Scientist: The target is an RNA-binding protein from Candidatus Magasanikbacteria: MPLSFLGDTLKNRIAAQTPLKKQLQASRIVECAKELLLEMFGKEQERNIAALFLKNRTLTISCANSAVAQEVRLRQQEIVNGVNAKIGKNEVDRIRYLL

The starting binder is this nanobody, with each chain numbered sequentially: QVQLVESGGGLVQAGGSLRLSCAASGNIHRIIAAGWYRQTPGSQRELVATIALESSGGAGNTNYVDSVKGRFTISGDNAKNTVYLQMSSLKPEDTAVYYCNLFVRPSPTGRVKSYWGQGTQVTVSS

The two are predicted to dock like this:
Amino acid sequence: MPLSFLGDTLKNRIAAQTPLKKQLQASRIVECAKELLLEMFGKEQERNIAALFLKNRTLTISCANSAVAQEVRLRQQEIVNGVNAKIGKNEVDRIRYLL
Amino acid sequence: QVQLVESGGGLVQAGGSLRLSCAASGNIHRIIAAGWYRQTPGSQRELVATIALESSGGAGNTNYVDSVKGRFTISGDNAKNTVYLQMSSLKPEDTAVYYCNLFVRPSPTGRVKSYWGQGTQVTVSS
Repeated sequence: MPLSFLGDTLKNRIAAQTPLKKQLQASRIVECAKELLLEMFGKEQERNIAALFLKNRTLTISCANSAVAQEVRLRQQEIVNGVNAKIGKNEVDRIRYLL
Repeated sequence: QVQLVESGGGLVQAGGSLRLSCAASGNIHRIIAAGWYRQTPGSQRELVATIALESSGGAGNTNYVDSVKGRFTISGDNAKNTVYLQMSSLKPEDTAVYYCNLFVRPSPTGRVKSYWGQGTQVTVSS
């Protein structure tokens, strides 16, 4: 069995697994962020703050109004650190908020 | 109010071991997560290890940067409100100020906040 054939087979298996693995990781990260936001901002803010998705190491958070968005901005580093700690990986660099 | 006391740093020869501790006092119901970070002069503080303590705990809830995997172990004990970093096989490049960051629930219904320690120096001589 030629060495190039074995290398190609492994490469193809890795490529097929990568998109699914990234989807699962991003979903887990968003779940951890939802839990953290509930813990940090309280149950009464549940309708006003929602983690939406992770893209390009940026966690997008929906904010119901400018007051909520300002609070998220002021605690941005705390949110980043808490999500990374809860998932056990350094996957989030920054927060983006949407009104 | 929560106060953190870091300890266990110092001077050690390459290949040696140290155990860092980060003990929290004050209004603490539970530590839900924690991280150890390190910083050298002129650089940003970098993540070293993390632990999630709110779930059952154990090895599956920890993570490490590649440069310390197999050498460092993070652990936590909510009964003592303390998080640890066991450092083994220390290298000169591990020389830094080490900081703990704890996420604390202050009461059963209280909102989580995070706290930083003051830092403890680790110096690894060749």

All structures and outcomes here are computed predictions, and no experiment confirms them.

The first mutant is S114Y. The binder's Ser114, in CDR3, rests against target Glu78 and hydrogen-bonds to it through its own backbone. What does tyrosine do?

Colleague: It is predicted to weaken binding greatly relative to the starting design, our reference. The mutant has no reliable placement on the target, perhaps because the ring cannot fit where the backbone approaches Glu78.

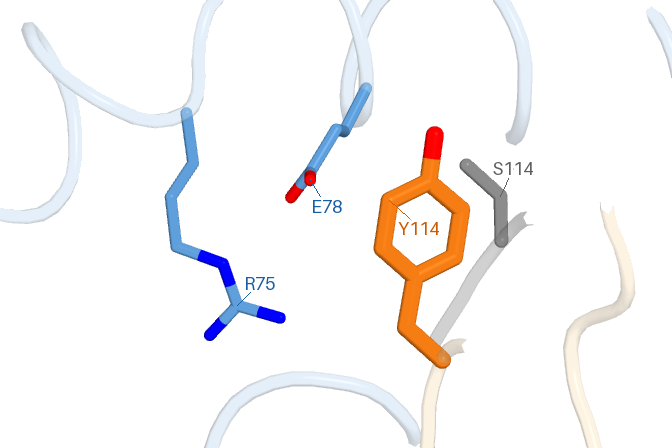
S114Y near target Arg75 and Glu78, with the old side chain gray, the new one orange and target residues blue. These views use one predicted model apiece and draw its polar contacts as dashes; the discussion ignores those that don't recur across predictions.

Scientist: The binder's Arg105, also in CDR3, forms a salt bridge with target Glu39. How does R105H fare?

Colleague: It is far inferior by the score, and its docking is uncertain. Histidine is shorter and mostly neutral, so it probably cannot sustain the bridge.

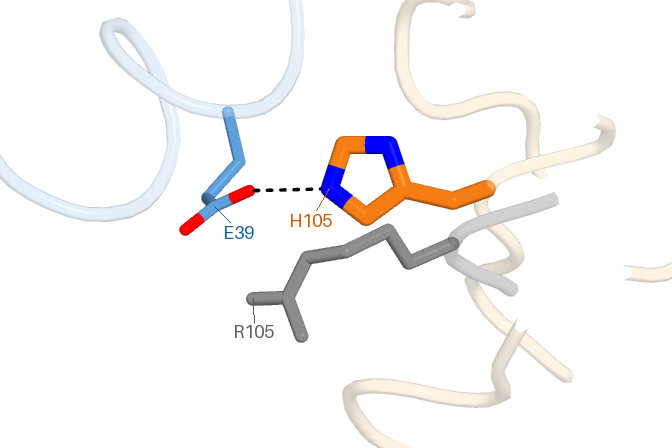
R105H with target Glu39.

Scientist: What about V112R? This CDR3 valine touches target Glu39, while its backbone hydrogen-bonds to the Glu39 backbone and to target Arg75.

Colleague: That is computed to be very unfavorable. No dependable complex emerges. Despite the acid nearby, a long arginine may crowd the closely paired backbones.

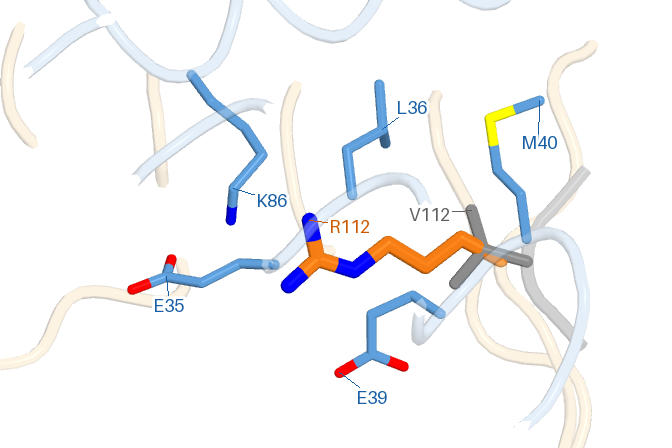
V112R overlaid on the reference pose, with target Glu35, Leu36, Glu39, Met40 and Lys86.

Scientist: And V112I, which keeps a branched hydrophobic residue against target Glu39?

Colleague: It too is predicted to bind far worse, with no clear docking. Isoleucine adds only one carbon, so both substitutions suggest there is little spare room.

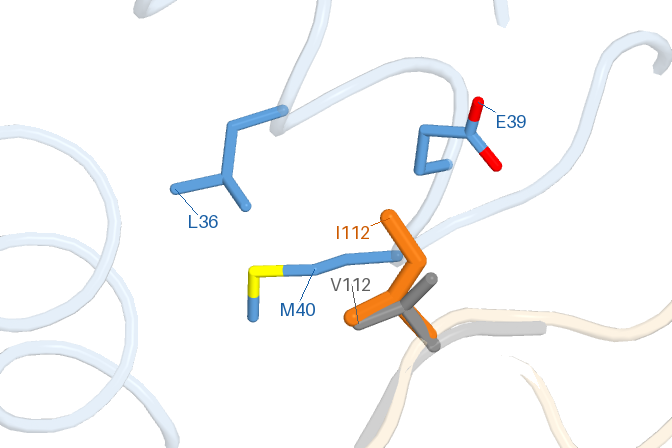
V112I overlaid on the reference pose, with target Leu36, Glu39 and Met40.

Scientist: R105F puts an aromatic ring in place of the arginine paired with target Glu39. What happens?

Colleague: The edit is predicted to be very harmful, and the binding geometry is unresolved. As with histidine, losing charge and reach is a plausible cause.

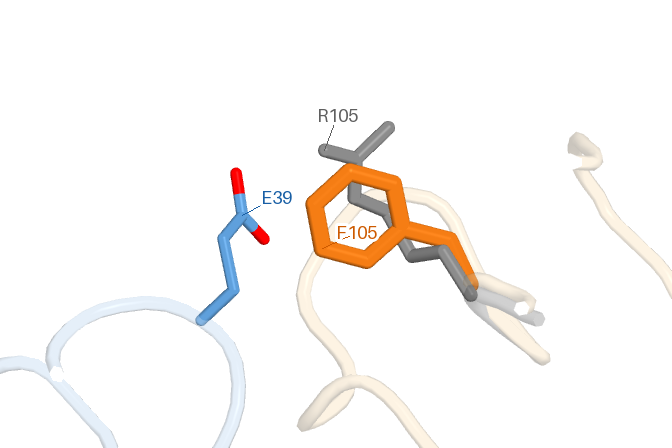
R105F overlaid on the reference pose, with target Glu39.

Scientist: In CDR2, the binder's Ala52 lies against target Lys86. How does A52D do?

Colleague: It is predicted to weaken binding sharply. There is no trustworthy pose to show a salt bridge with the lysine. Aspartate may be too large here, or too costly to strip of water.

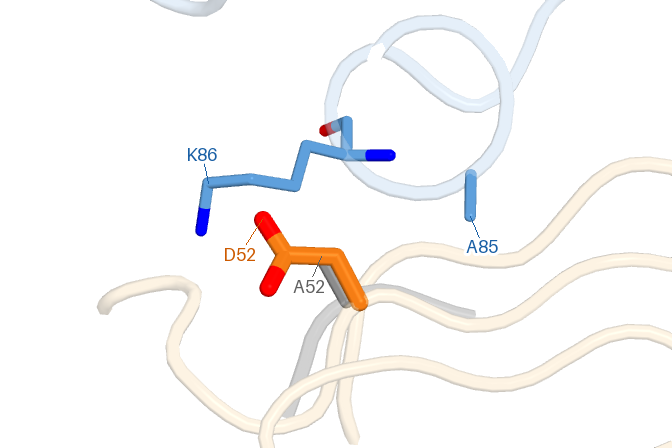
A52D with target Ala85 and Lys86.

Scientist: And A52V, which keeps that neighbor of target Lys86 nonpolar?

Colleague: Also far inferior by the score, with no settled placement. Since charged and nonpolar replacements fare alike, size is the simpler inference.

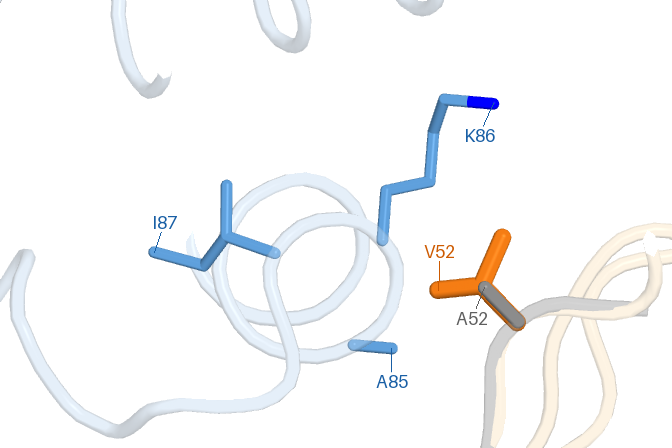
A52V overlaid on the reference pose, with target Ala85, Lys86 and Ile87.

Scientist: T50R changes the CDR2 threonine that sits against target Ala85. What is the result?

Colleague: The mutant is predicted to bind much worse. Its contacts cannot be assigned reliably, but a long, charged side chain probably suits this close approach to the helix poorly.

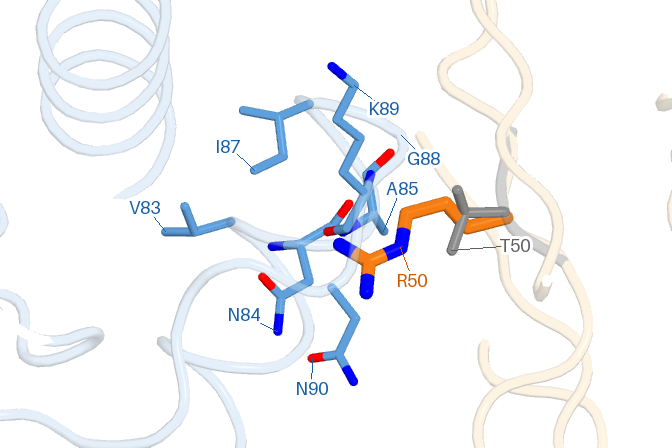
T50R overlaid on the reference pose, with target residues including Asn84, Ala85 and Gly88.

Scientist: The binder's Phe103, in CDR3, covers target Glu78, Asn81 and Gly82. What about F103L?

Colleague: It is computed to be highly unfavorable, leaving the pose in doubt. Glycine exposes a flat patch of helix, which a ring may cover better than leucine does.

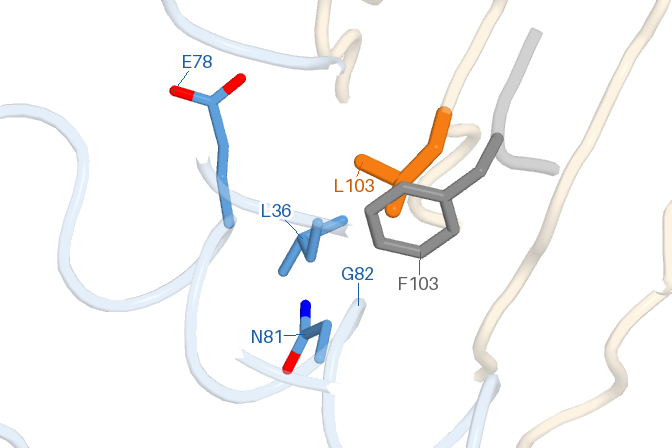
F103L with target Leu36, Glu78, Asn81 and Gly82.

Scientist: Arg111 in CDR3 lies along target Met40, Phe41 and Gly42, hydrogen-bonds to the Phe41 backbone and forms a salt bridge with target Glu44. What does R111A do?

Colleague: It is predicted to be very harmful, and no convincing complex forms. Alanine presumably cannot replace either the long packing surface or the charged tip.

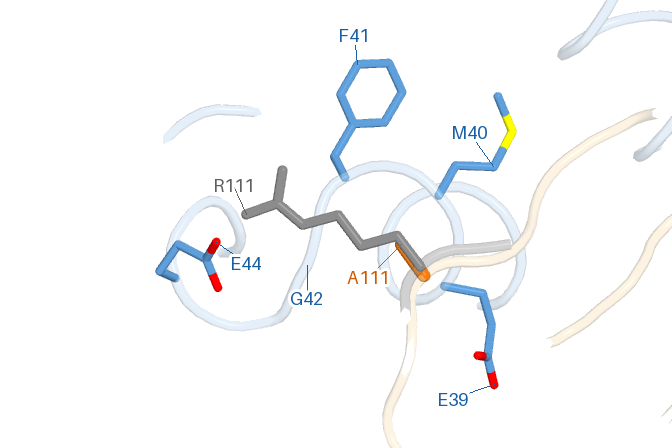
R111A overlaid on the reference pose, with target Glu39 through Gly42 and Glu44.

Scientist: S114N swaps the serine bonded to target Glu78 for another polar residue. How does it compare?

Colleague: It is far inferior to the reference by the score, with uncertain docking. Taken with tyrosine, this suggests the position needs to be small, and polarity alone is not enough.

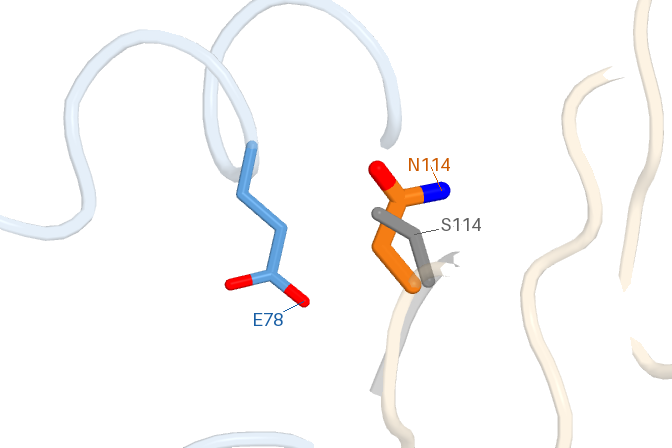
S114N overlaid on the reference pose, with target Glu78.

Scientist: What about F103V, replacing the ring over target Glu78, Asn81 and Gly82?

Colleague: Valine is predicted to weaken binding greatly and gives no reliable pose. Like leucine, it probably cannot span the patch.

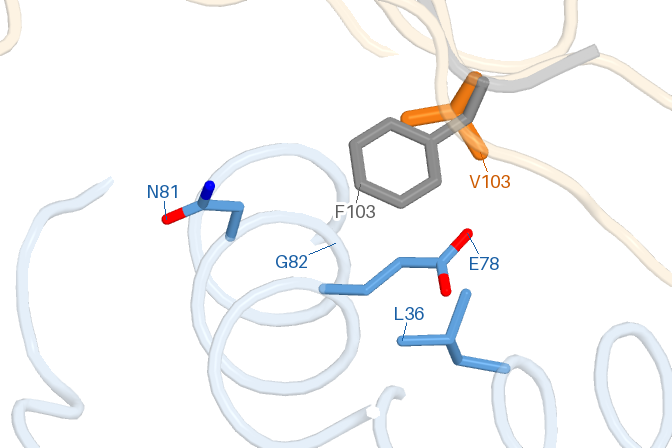
F103V overlaid on the reference pose, with target Leu36, Glu78, Asn81 and Gly82.

Scientist: Lys113 in CDR3 only grazes target Arg75 and Glu78. What does K113D do?

Colleague: The charge reversal is computed to be strongly unfavorable. The placement becomes unclear; aspartate might repel target Glu78 or disturb the backbone bonds made by the neighboring binder residues.

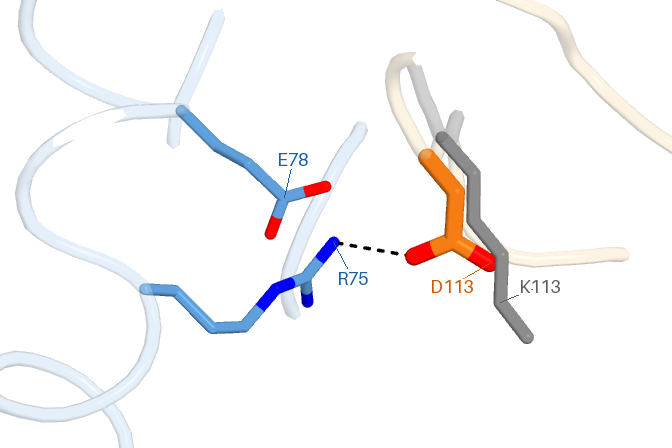
K113D with target Arg75 and Glu78.

Scientist: I51F changes a CDR2 isoleucine in marginal contact with target Ala85. How does it fare?

Colleague: It is predicted to bind better and becomes the reference. The phenylalanine has no consistent target contact. Elsewhere, binder Ile32 gains packing against target Glu39, while the framework's Leu47 and Asn63 lose contact with target Asn90 and Lys89, respectively. The binder may sit a little differently, but the contacts do not clearly explain the gain.

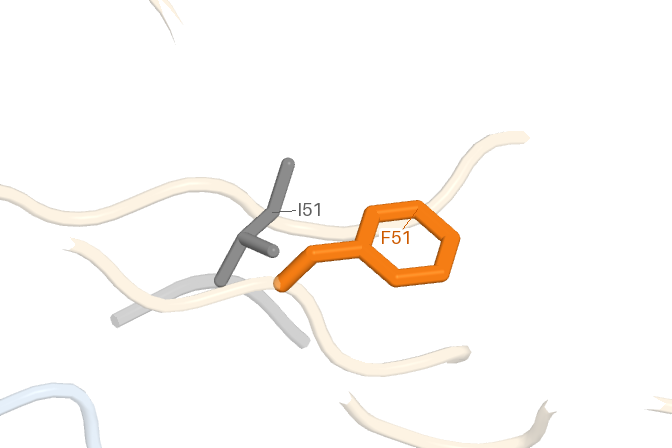
I51F, with no target residue close enough to draw.

Scientist: On that background, what about K113S, at the lysine skimming target Arg75 and Glu78?

Colleague: That edit is predicted to be helpful and is carried forward with I51F. Serine touches the same residues just as lightly, and binder Ser55 gains a hydrogen bond to target Glu35. The benefit may be indirect, since the local contacts do not account for it.

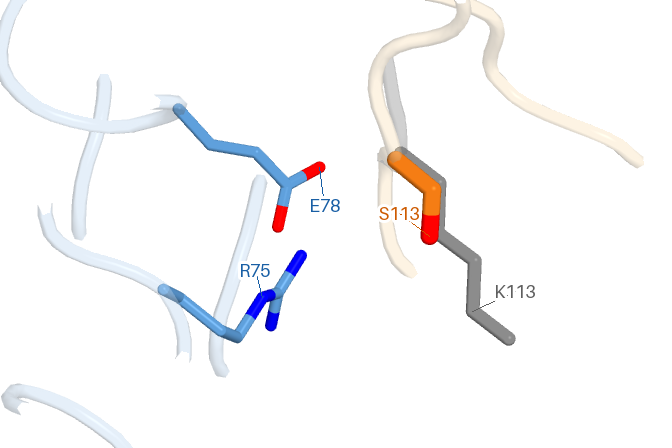
K113S with target Arg75 and Glu78.

Scientist: In this reference, binder Phe103 touches target Leu36 as well as Glu78, Asn81 and Gly82. What does F103L do here?

Colleague: Again it is predicted to bind far worse, without a dependable pose. The retained edits apparently do not relieve the need for the ring.

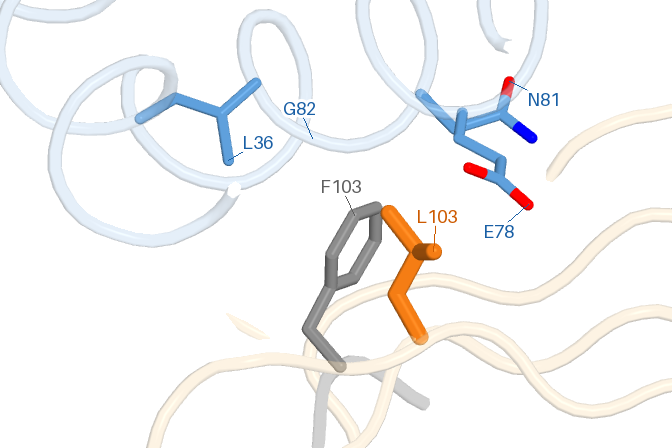
F103L beside target Leu36, Glu78, Asn81 and Gly82.

Scientist: Ala33 in CDR1 scarcely reaches target Ala85. What happens with A33L?

Colleague: It is predicted to strengthen binding and joins the reference. Leucine nestles against target Gly82, Ala85 and Lys86, probably filling unused space along the helix. That seems to outweigh the costs: binder Ala52 leaves target Lys86, binder Phe103 leaves target Asn81, and binder Ser55 loses its hydrogen bond. Binder Glu54 also sits near the like-charged target Glu39, as it does in the starting design.

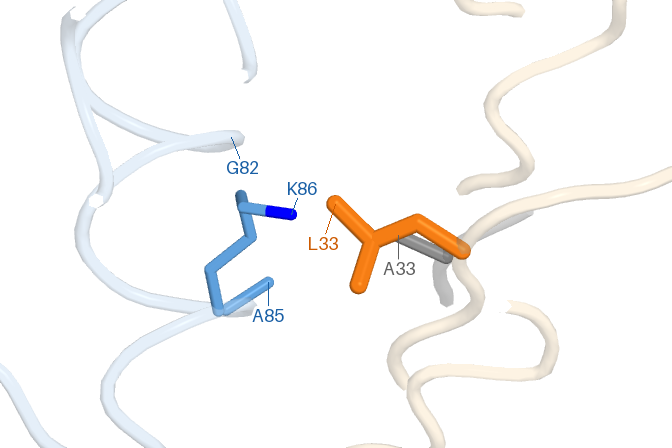
A33L with target Gly82, Ala85 and Lys86.

Scientist: Binder Ser114 now rests on target Glu78 with both backbone and side-chain hydrogen bonds. How about S114P?

Colleague: It is inferior by the score, so serine stays. Proline still touches Glu78 but has neither a backbone NH nor a hydroxyl, and the lost bonds are the likely cause. Binder Phe103 also loses its contact with Glu78, though binder Ser56 gains a hydrogen bond to target Glu35.

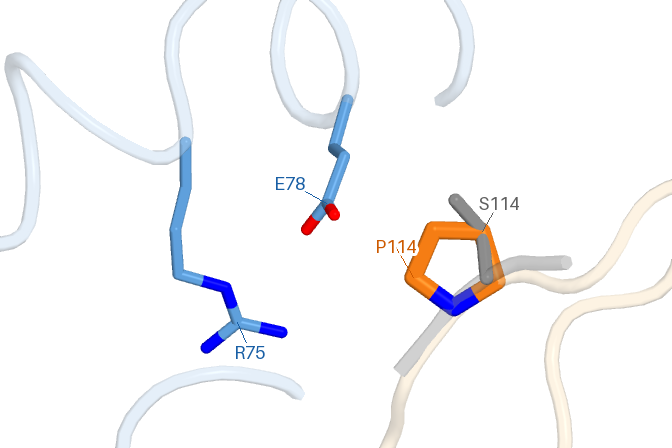
S114P with target Arg75 and Glu78.

Scientist: S113K restores lysine where serine brushes target Arg75 and Glu78. What is the effect?

Colleague: It is predicted to be harmless, about level with the reference, which stays unchanged. Lysine makes the same faint contacts, so serine's earlier advantage may depend on the surrounding sequence.

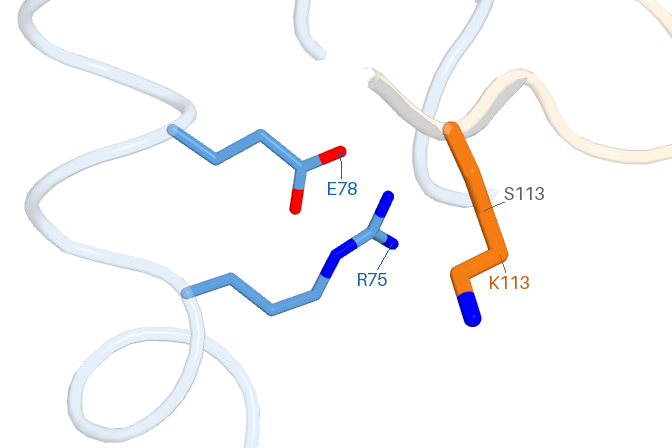
S113K with target Arg75 and Glu78.

Scientist: Which design is best overall?

Colleague: I51F+K113S+A33L has a confidently modelled interface and is predicted to bind far better than the start. Its sequence is: QVQLVESGGGLVQAGGSLRLSCAASGNIHRIILAGWYRQTPGSQRELVATFALESSGGAGNTNYVDSVKGRFTISGDNAKNTVYLQMSSLKPEDTAVYYCNLFVRPSPTGRVSSYWGQGTQVTVSS

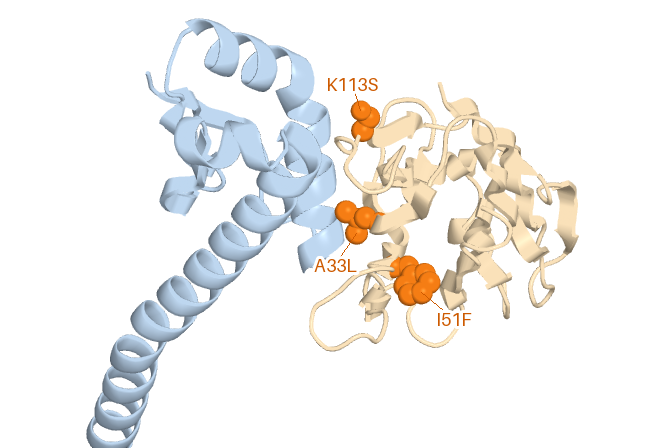
The final complex, with the target pale blue, the binder pale orange and the side chains changed by I51F+K113S+A33L as orange spheres.

Scientist: What does this target want from a binder?

Colleague: The predictions favor hydrophobic cover for the target helix around Gly82 and Ala85, supplied by a ring at binder position 103 and leucine at 33, with Thr50 alongside. They also favor compact residues where CDR3 makes backbone hydrogen bonds: Val112 against target Glu39 and Arg75, and Ser114 against target Glu78.

Both tested binder arginines look worth keeping. Arg111 holds target Phe41, with its salt bridge going to target Glu71 in the final model. Arg105 tolerates neither replacement in the starting design, although its bridge is absent from the final one. Phenylalanine at binder position 51 seems to help indirectly, and position 113 accepts serine or lysine.

The predictions argue against larger side chains at binder positions 50, 52, 112 and 114, smaller aliphatic ones at 103, aspartate at 113 and proline at 114. Added bulk is favored only at positions where the original residue hardly reaches the target.